The target was a DM13 domain-containing protein from Tylenchomorpha.

Target sequence: MLQSGPIKVLDTKTIEVTEFTFLSDNLPAWFMVGKEIMPNAKGHIVPIFDKINKSFNCDSLREYHNETVTLRLPDPFDIKDVFWFAIFSIPRNIPLSHIYLPYNDMQLPPDLVNLQTPQCIWRRNIA

Starting binder sequence: SEEVVERKAESLIEREGLSPGVSREFRRLVEEAVRELREAPESEEKMKKPFRRVLNKIVRLFESAGKLTANVLIQIGDIMLAVYPLVKAEAN

In silico complex, binder last:
Amino acid sequence: MLQSGPIKVLDTKTIEVTEFTFLSDNLPAWFMVGKEIMPNAKGHIVPIFDKINKSFNCDSLREYHNETVTLRLPDPFDIKDVFWFAIFSIPRNIPLSHIYLPYNDMQLPPDLVNLQTPQCIWRRNIA
Amino acid sequence: SEEVVERKAESLIEREGLSPGVSREFRRLVEEAVRELREAPESEEKMKKPFRRVLNKIVRLFESAGKLTANVLIQIGDIMLAVYPLVKAEAN
């Protein structure tokens, strides 16, 4: 099960996925963005931002039940730098869903959070 | 294939119950996408501008019709991906 309400771009660094429902079938997945036209595993994991603790989560998605999720693009990227936004399973090399971001020519509010956002790295059983 | 693109577009028209006028414009934009991406330069970097131009027209059409939901955005993306492989396959 993979559903959401409106996907909101709040500023140059922040995406809000409203009413997000994700029921895993033991398939690890991440929010990802990329600069290529085709969604692919060379994209960049988008960490989930915890506004209360001001912390970032790079782990694969847990189950979500109608929850709003705040995302921040990893440094140094902003919304105008990326082409696609997806839920992607890196081990299976498939997008579960994707959209294209039509914001390259739009003015967006500046990022007021001003926190370093980590670059998430996924590695399969590599020491 | 062009048939796959057309099938996806018609499915979206039916699912969303688009009016005849909106449906006609959507079909026109999908045809424009096929033409624009077929004629674009072979470089992926140079393909991005026409890809986004057509994408934005389609998105704005659904927005003006009050139909722009997350599911519609996903299906528009599927259509654009279907158009893109068609152009790349012809470059062989």
């Amino acid at each position: 099960m993979l559903q959401s309400g409106p996907i909101k771009v709040l500023d140059t660094k922040t995406i809000e996925v409203t009413e997000f429902t994700f029921l895993s079938d033991n398939l690890p997945a991440w929010f990802m963005v990329g600069k290529e036209i085709m969604p692919n595993a060379k994209g960049h994991i988008v960490p989930i931002f915890d506004k209360i603790n001001k912390s970032f989560n790079c782990d694969s998605l847990r189950e979500y039940h109608n929850e709003t999720v705040t995302l921040r693009l990893p440094d140094p990227f902003d919304i105008k730098d990326v082409f696609w936004f997806a839920i992607f399973s890196i081990p299976r090399n498939i997008p579960l869903s994707h959209i294209y971001l039509p914001y390259n020519d739009m003015q967006l509010p500046p990022d007021l959070v001003n926190l370093q956002t980590p670059q998430c790295i996924w590695r399969r059983n590599i020491a | 294939s062009e048939e796959v693109v057309e099938r996806k577009a018609e499915s979206l028209i039916e699912r969303e119950g688009l009016s005849p006028g909106v449906s006609r414009e959507f079909r026109r934009l999908v045809e424009e996408a096929v033409r624009e991406l077929r004629e674009a330069p072979e470089s992926e970097e140079k393909m991005k501008k026409p890809f986004r131009r057509v994408l934005n027209k389609i998105v704005r059409l659904f927005e003006s019709a009050g139909k722009l939901t997350a599911n519609v955005l996903i299906q528009i993306g599927d259509i654009m991906l279907a158009v893109y492989p068609l152009v790349k396959a012809e470059a062989n």

All structures and binding outcomes here are computational predictions, untested by experiment.

## Mutant 1

Three binder mutations, N to Y at position 56, L to M at position 73 and E to Q at position 90, were together expected to help. Y56 only grazed target P102, M73 lay against target I99 as leucine had, and position 90 made no lasting contact. These contacts did not explain the gain, but the mutant became the parent sequence.

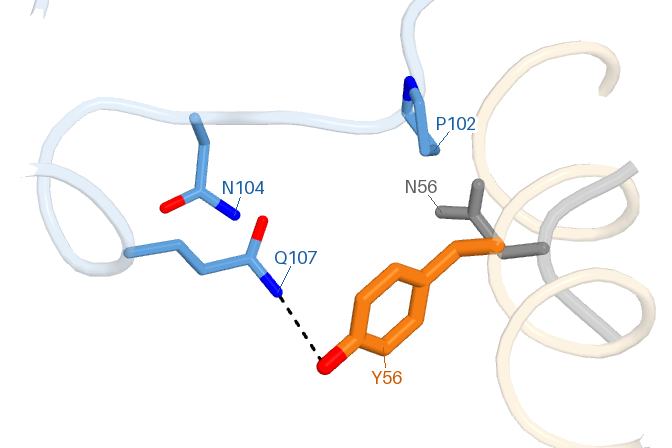
N to Y at position 56 near target P102 and N104, with the old side chain gray, the new one orange and target residues blue. The close-ups each come from a single predicted structure, whose polar contacts are dashed; some don't hold up in repeat predictions, and the text doesn't count them.

## Mutant 2

Changing A to G at position 70 was expected to make little difference, and was not kept. Alanine had skimmed target S4 and G5, whereas glycine formed backbone hydrogen bonds with that strand. Packing lost at binder F51, M80 and Y84 may have offset them.

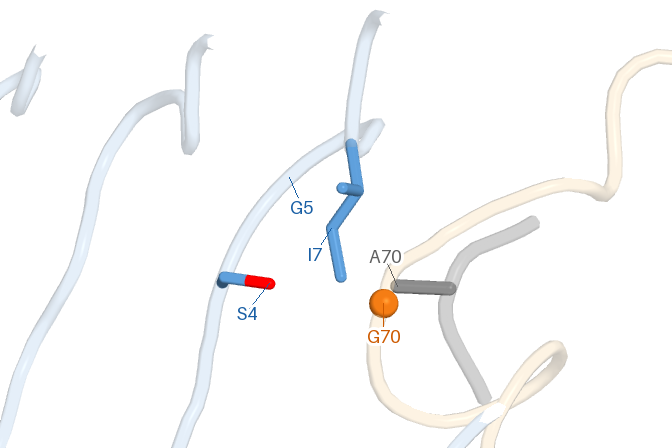
A to G at position 70, beside target S4, G5 and I7.

## Mutant 3

Combining E to D at position 44 with L to Y at position 55 was expected to hurt. The shorter aspartate lost glutamate's hydrogen bond to the target I37 backbone, while tyrosine still touched target Y100 but left P102. Either could have been responsible, and both were dropped.

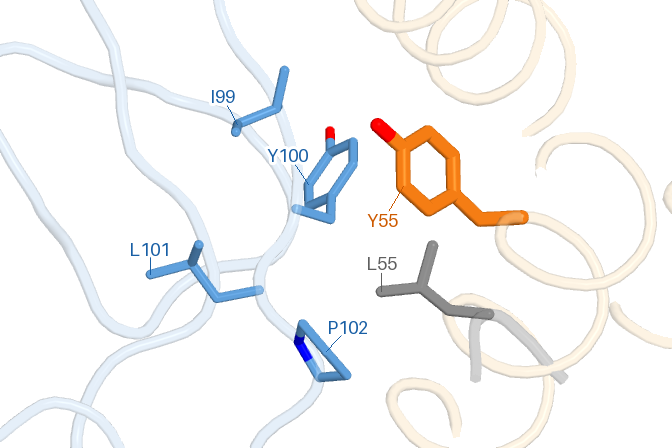
L to Y at position 55, near target Y100 and P102.

## Mutant 4

The mutation F to Y at position 51 was expected to hurt and was discarded. Phenylalanine, on the binder's third helix, had nestled against target I37, F83 and Y100; tyrosine lost Y100. Its added hydroxyl probably suited this greasy patch poorly.

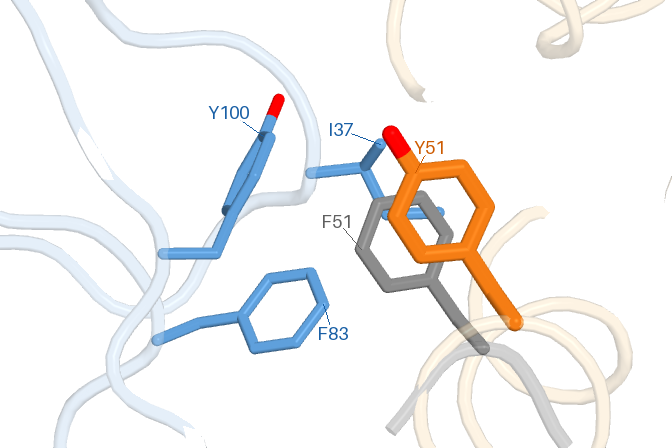
F to Y at position 51, among target I37, F83 and Y100.

## Mutant 5

Replacing L with N at position 55 was expected to help, giving a new parent sequence. Leucine had rested on target Y100 and P102, while asparagine hydrogen-bonded to the Y100 backbone. A small amide can satisfy an exposed backbone group, which likely mattered more than the lost packing.

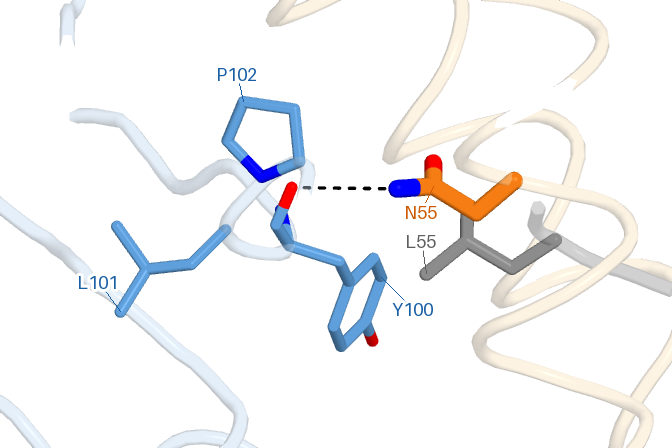
L to N at position 55, beside target Y100, L101 and P102.

## Mutant 6

Together, F to P at position 51 and M to S at position 73 were expected to hurt badly, and were rejected. No reliable binding pose emerged. Proline may have disrupted the third helix, and serine was probably too small to cover target P6, I7, I99 and P102 as methionine had. Their effects could not be separated.

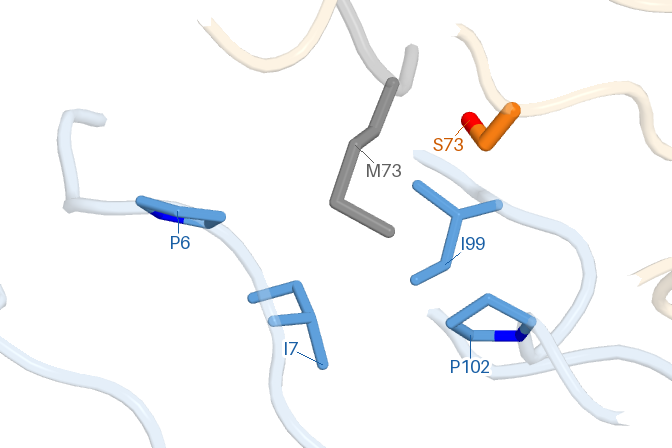
M to S at position 73, laid onto the earlier design's pose near target P6, I7, I99 and P102.

## Mutant 7

Pairing Y to N at position 56 with A to G at position 70 was expected to help, and both entered the parent sequence. The restored asparagine traded tyrosine's broad contact with the target's P102 to M106 loop for a hydrogen bond to N104. Glycine again bonded to the target S4 and G5 backbone, and binder R60 gained a salt bridge to target D105. Since glycine alone had changed little earlier, the gain may have depended on the combination.

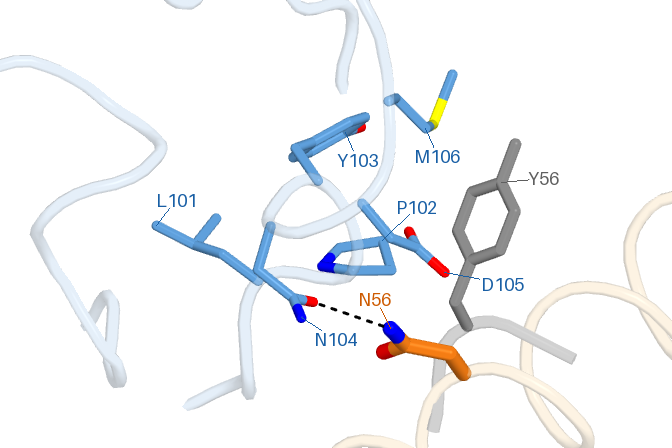
Y to N at position 56, along the target stretch from L101 to M106.

## Mutant 8

No real change was expected from R to N at position 60, so arginine stayed. Asparagine lost both the salt bridge to target D105 and a hydrogen bond to the target P102 backbone. Those bonds apparently added little, or new contacts nearby made up for them.

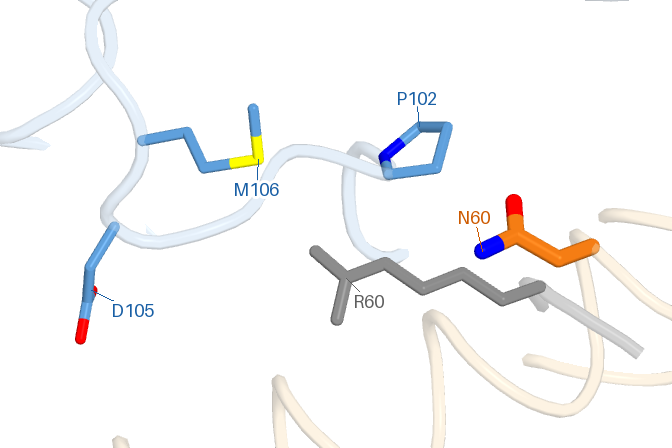
R to N at position 60, near target P102, D105 and M106.

## Mutant 9

Changing P to L at position 85 was expected to help and was carried into the parent sequence. Proline had no stable target contact, whereas leucine reached target M38. It plausibly extended the hydrophobic interface while also steadying the fourth helix, since proline cannot donate a helical backbone hydrogen bond.

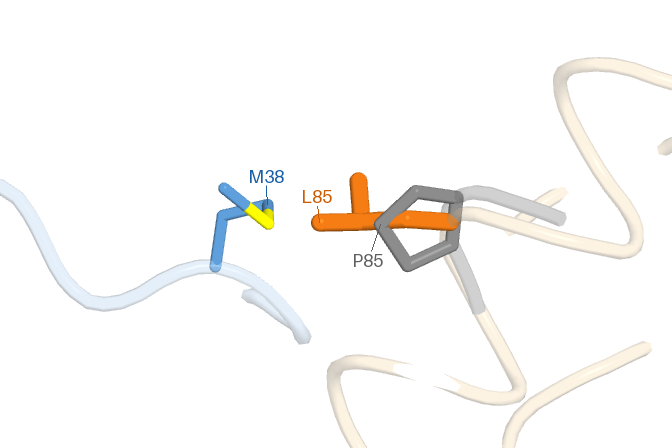
P to L at position 85, beside target M38.

## Mutant 10

With M to R at position 80, the mutation was expected to hurt severely, and methionine was retained. Methionine had leaned on target Y100. Arginine also reached target F83 and hydrogen-bonded to H98, but binder E44 and R52 lost their bonds to the target backbone. Burying a charge among aromatic rings probably cost more than the new contacts returned.

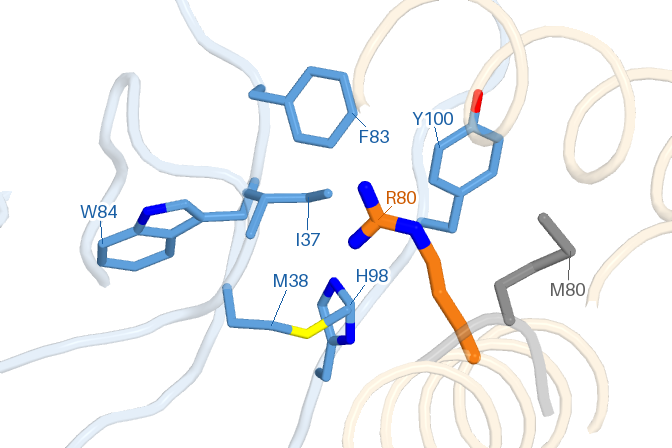
M to R at position 80, among target F83, H98 and Y100.

## Mutant 11

Reversing a charge, R to E at position 60, was expected neither to help nor to hurt, and was set aside. Like asparagine, glutamate lost the bonds to target P102 and D105, further suggesting that they were dispensable.

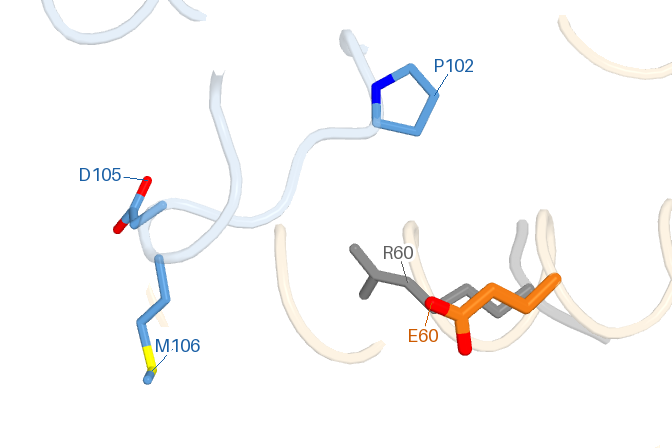
R to E at position 60, near target P102, D105 and M106.

## Mutant 12

The swap of L to M at position 81 was expected to be neutral and was not adopted. Methionine kept leucine's contacts with target M38 and H98 and added P39. Either hydrophobic side chain seemed adequate.

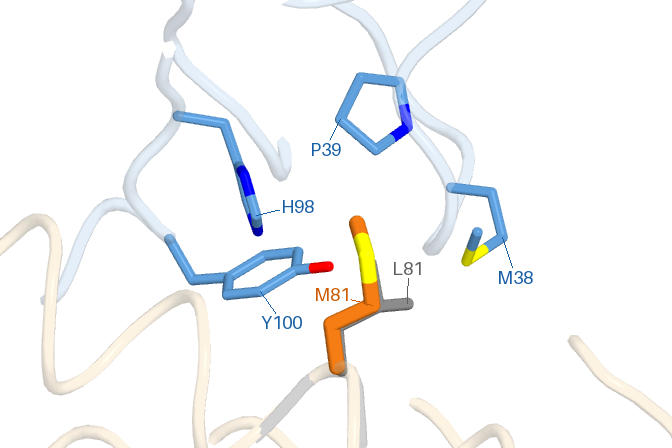
L to M at position 81, against target M38, P39 and H98.

## Mutant 13

Lengthening D to E at position 78 was expected to have little effect, leaving the parent sequence unchanged. Both acids merely brushed target H98, so the extra reach apparently offered nothing.

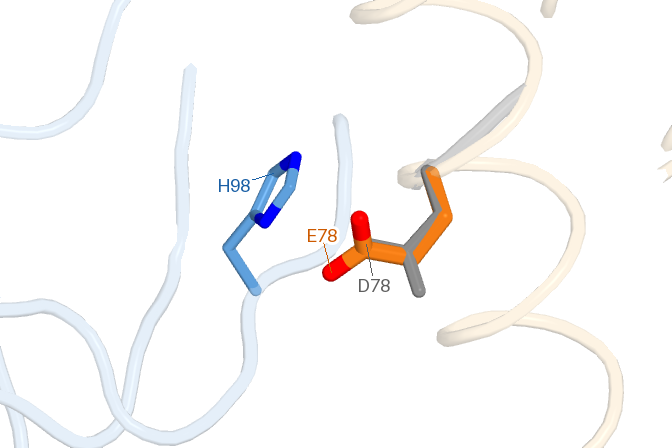
D to E at position 78, near target H98.

## Mutant 14

Mutating G to H at position 77 was expected to hurt greatly, so glycine remained. Its backbone had hydrogen-bonded to target H98. Histidine lost that bond and made only glancing contact with target H98, I99 and Y100, while binder N55 and N56 lost their hydrogen bonds too. The ring likely wedged the fourth helix away from the target strand.

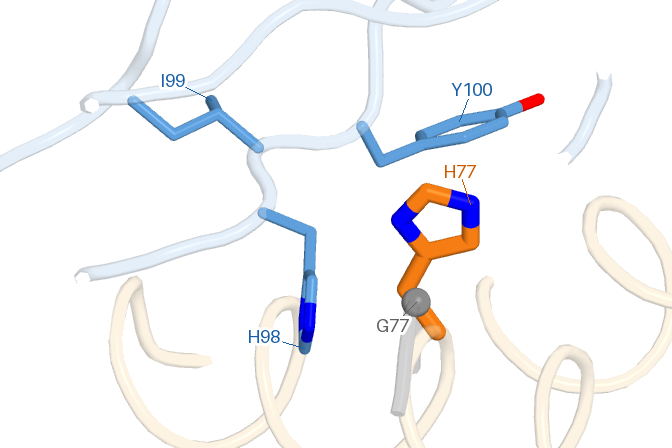
G to H at position 77, facing target H98, I99 and Y100.

## Mutant 15

The combination of F to A at position 51, M to L at position 73 and D to Q at position 78 was expected to change little, and was not kept. Alanine gave up most of phenylalanine's packing, leucine held target I7 and I99 but lost P102, and glutamine scarcely reached target H98. The contacts did not explain this tolerance, but it suggested that position 51 could shrink more safely than it could gain a hydroxyl.

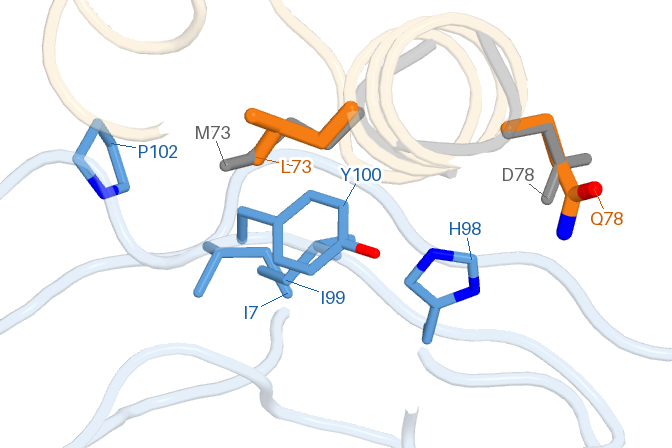
M to L at position 73 and D to Q at position 78, near target I7, H98, I99 and P102.

## Mutant 16

Neither help nor harm was expected from N to L at position 56 with I to K at position 74, and the parent sequence stood. Leucine replaced the hydrogen bond to target N104 with packing. Lysine lay on target S97 as isoleucine had, perhaps using the nonpolar part of its chain.

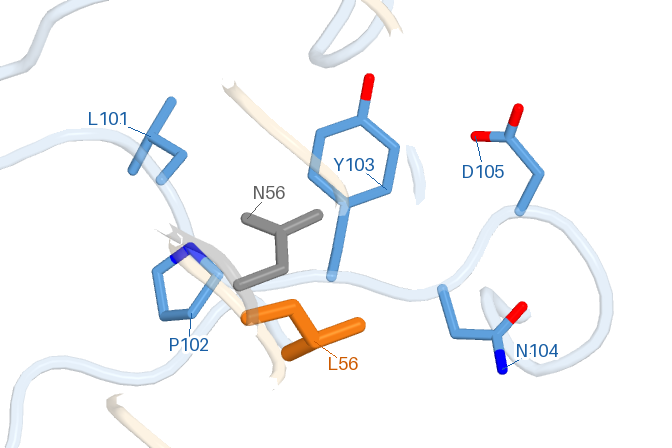
N to L at position 56, beside target P102 and N104.

## Mutant 17

Changing N to D at position 56 was expected to leave binding much the same, and was not adopted. Aspartate kept contact with target P102 and hydrogen-bonded to the N104 backbone, while binder R60 lost its salt bridge. This position seemed to accept varied chemistry.

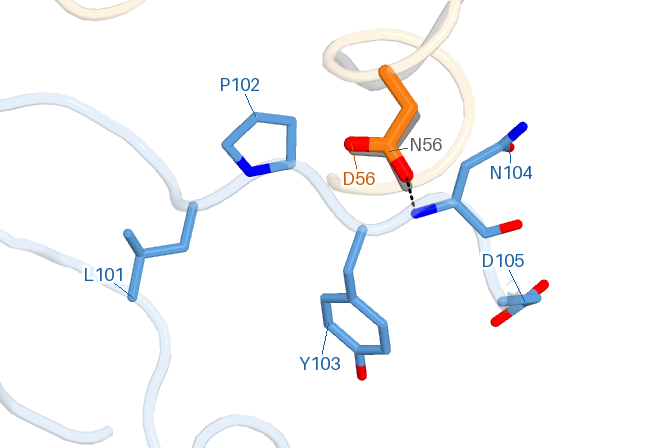
N to D at position 56, near target P102, N104 and D105.

## What the predictions favor

The best design was mutant 9, predicted to bind far better than the start, with a confidently modelled interface. It carried the new residues N55, G70, M73, L85 and Q90.

Final binder sequence: SEEVVERKAESLIEREGLSPGVSREFRRLVEEAVRELREAPESEEKMKKPFRRVNNKIVRLFESAGKLTGNVMIQIGDIMLAVYLLVKAQAN

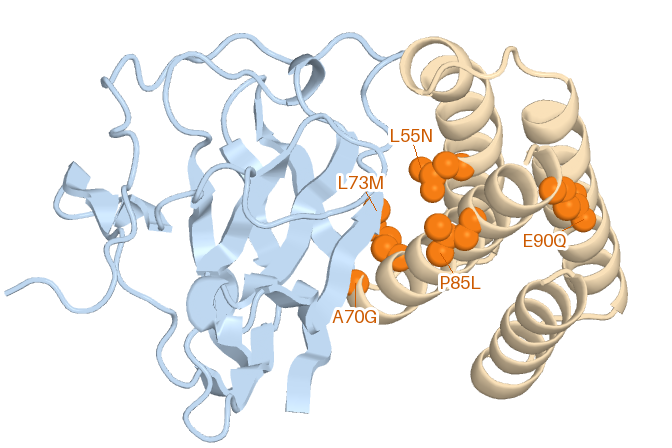
The final complex, with the target pale blue, the binder pale orange and side chains that differ from the start as orange spheres.

The predictions favor nonpolar cover for target I37, M38, F83 and Y100, supplied by binder F51, M80, L81, Y84 and L85. Leucine at position 85 helped on its own, and methionine or leucine at position 73 suited target I7 and I99.

They also favor hydrogen bonds to the target's backbone. The clearest case was a small amide at binder position 55, bonding to target Y100. Binder E44, K48 and R52 reached the backbone of target I37, K35 and V82, though none was tested alone. Glycine at position 77 appeared to allow close approach to target H98, while glycine at position 70 bonded to target S4 and G5 without helping by itself.

Binder positions 56, 60, 74 and 78 looked permissive, and the salt bridge to target D105 optional. The predictions argue against bulk at position 77, a positive charge at 80, tyrosine at 51, and proline at 51 combined with serine at 73.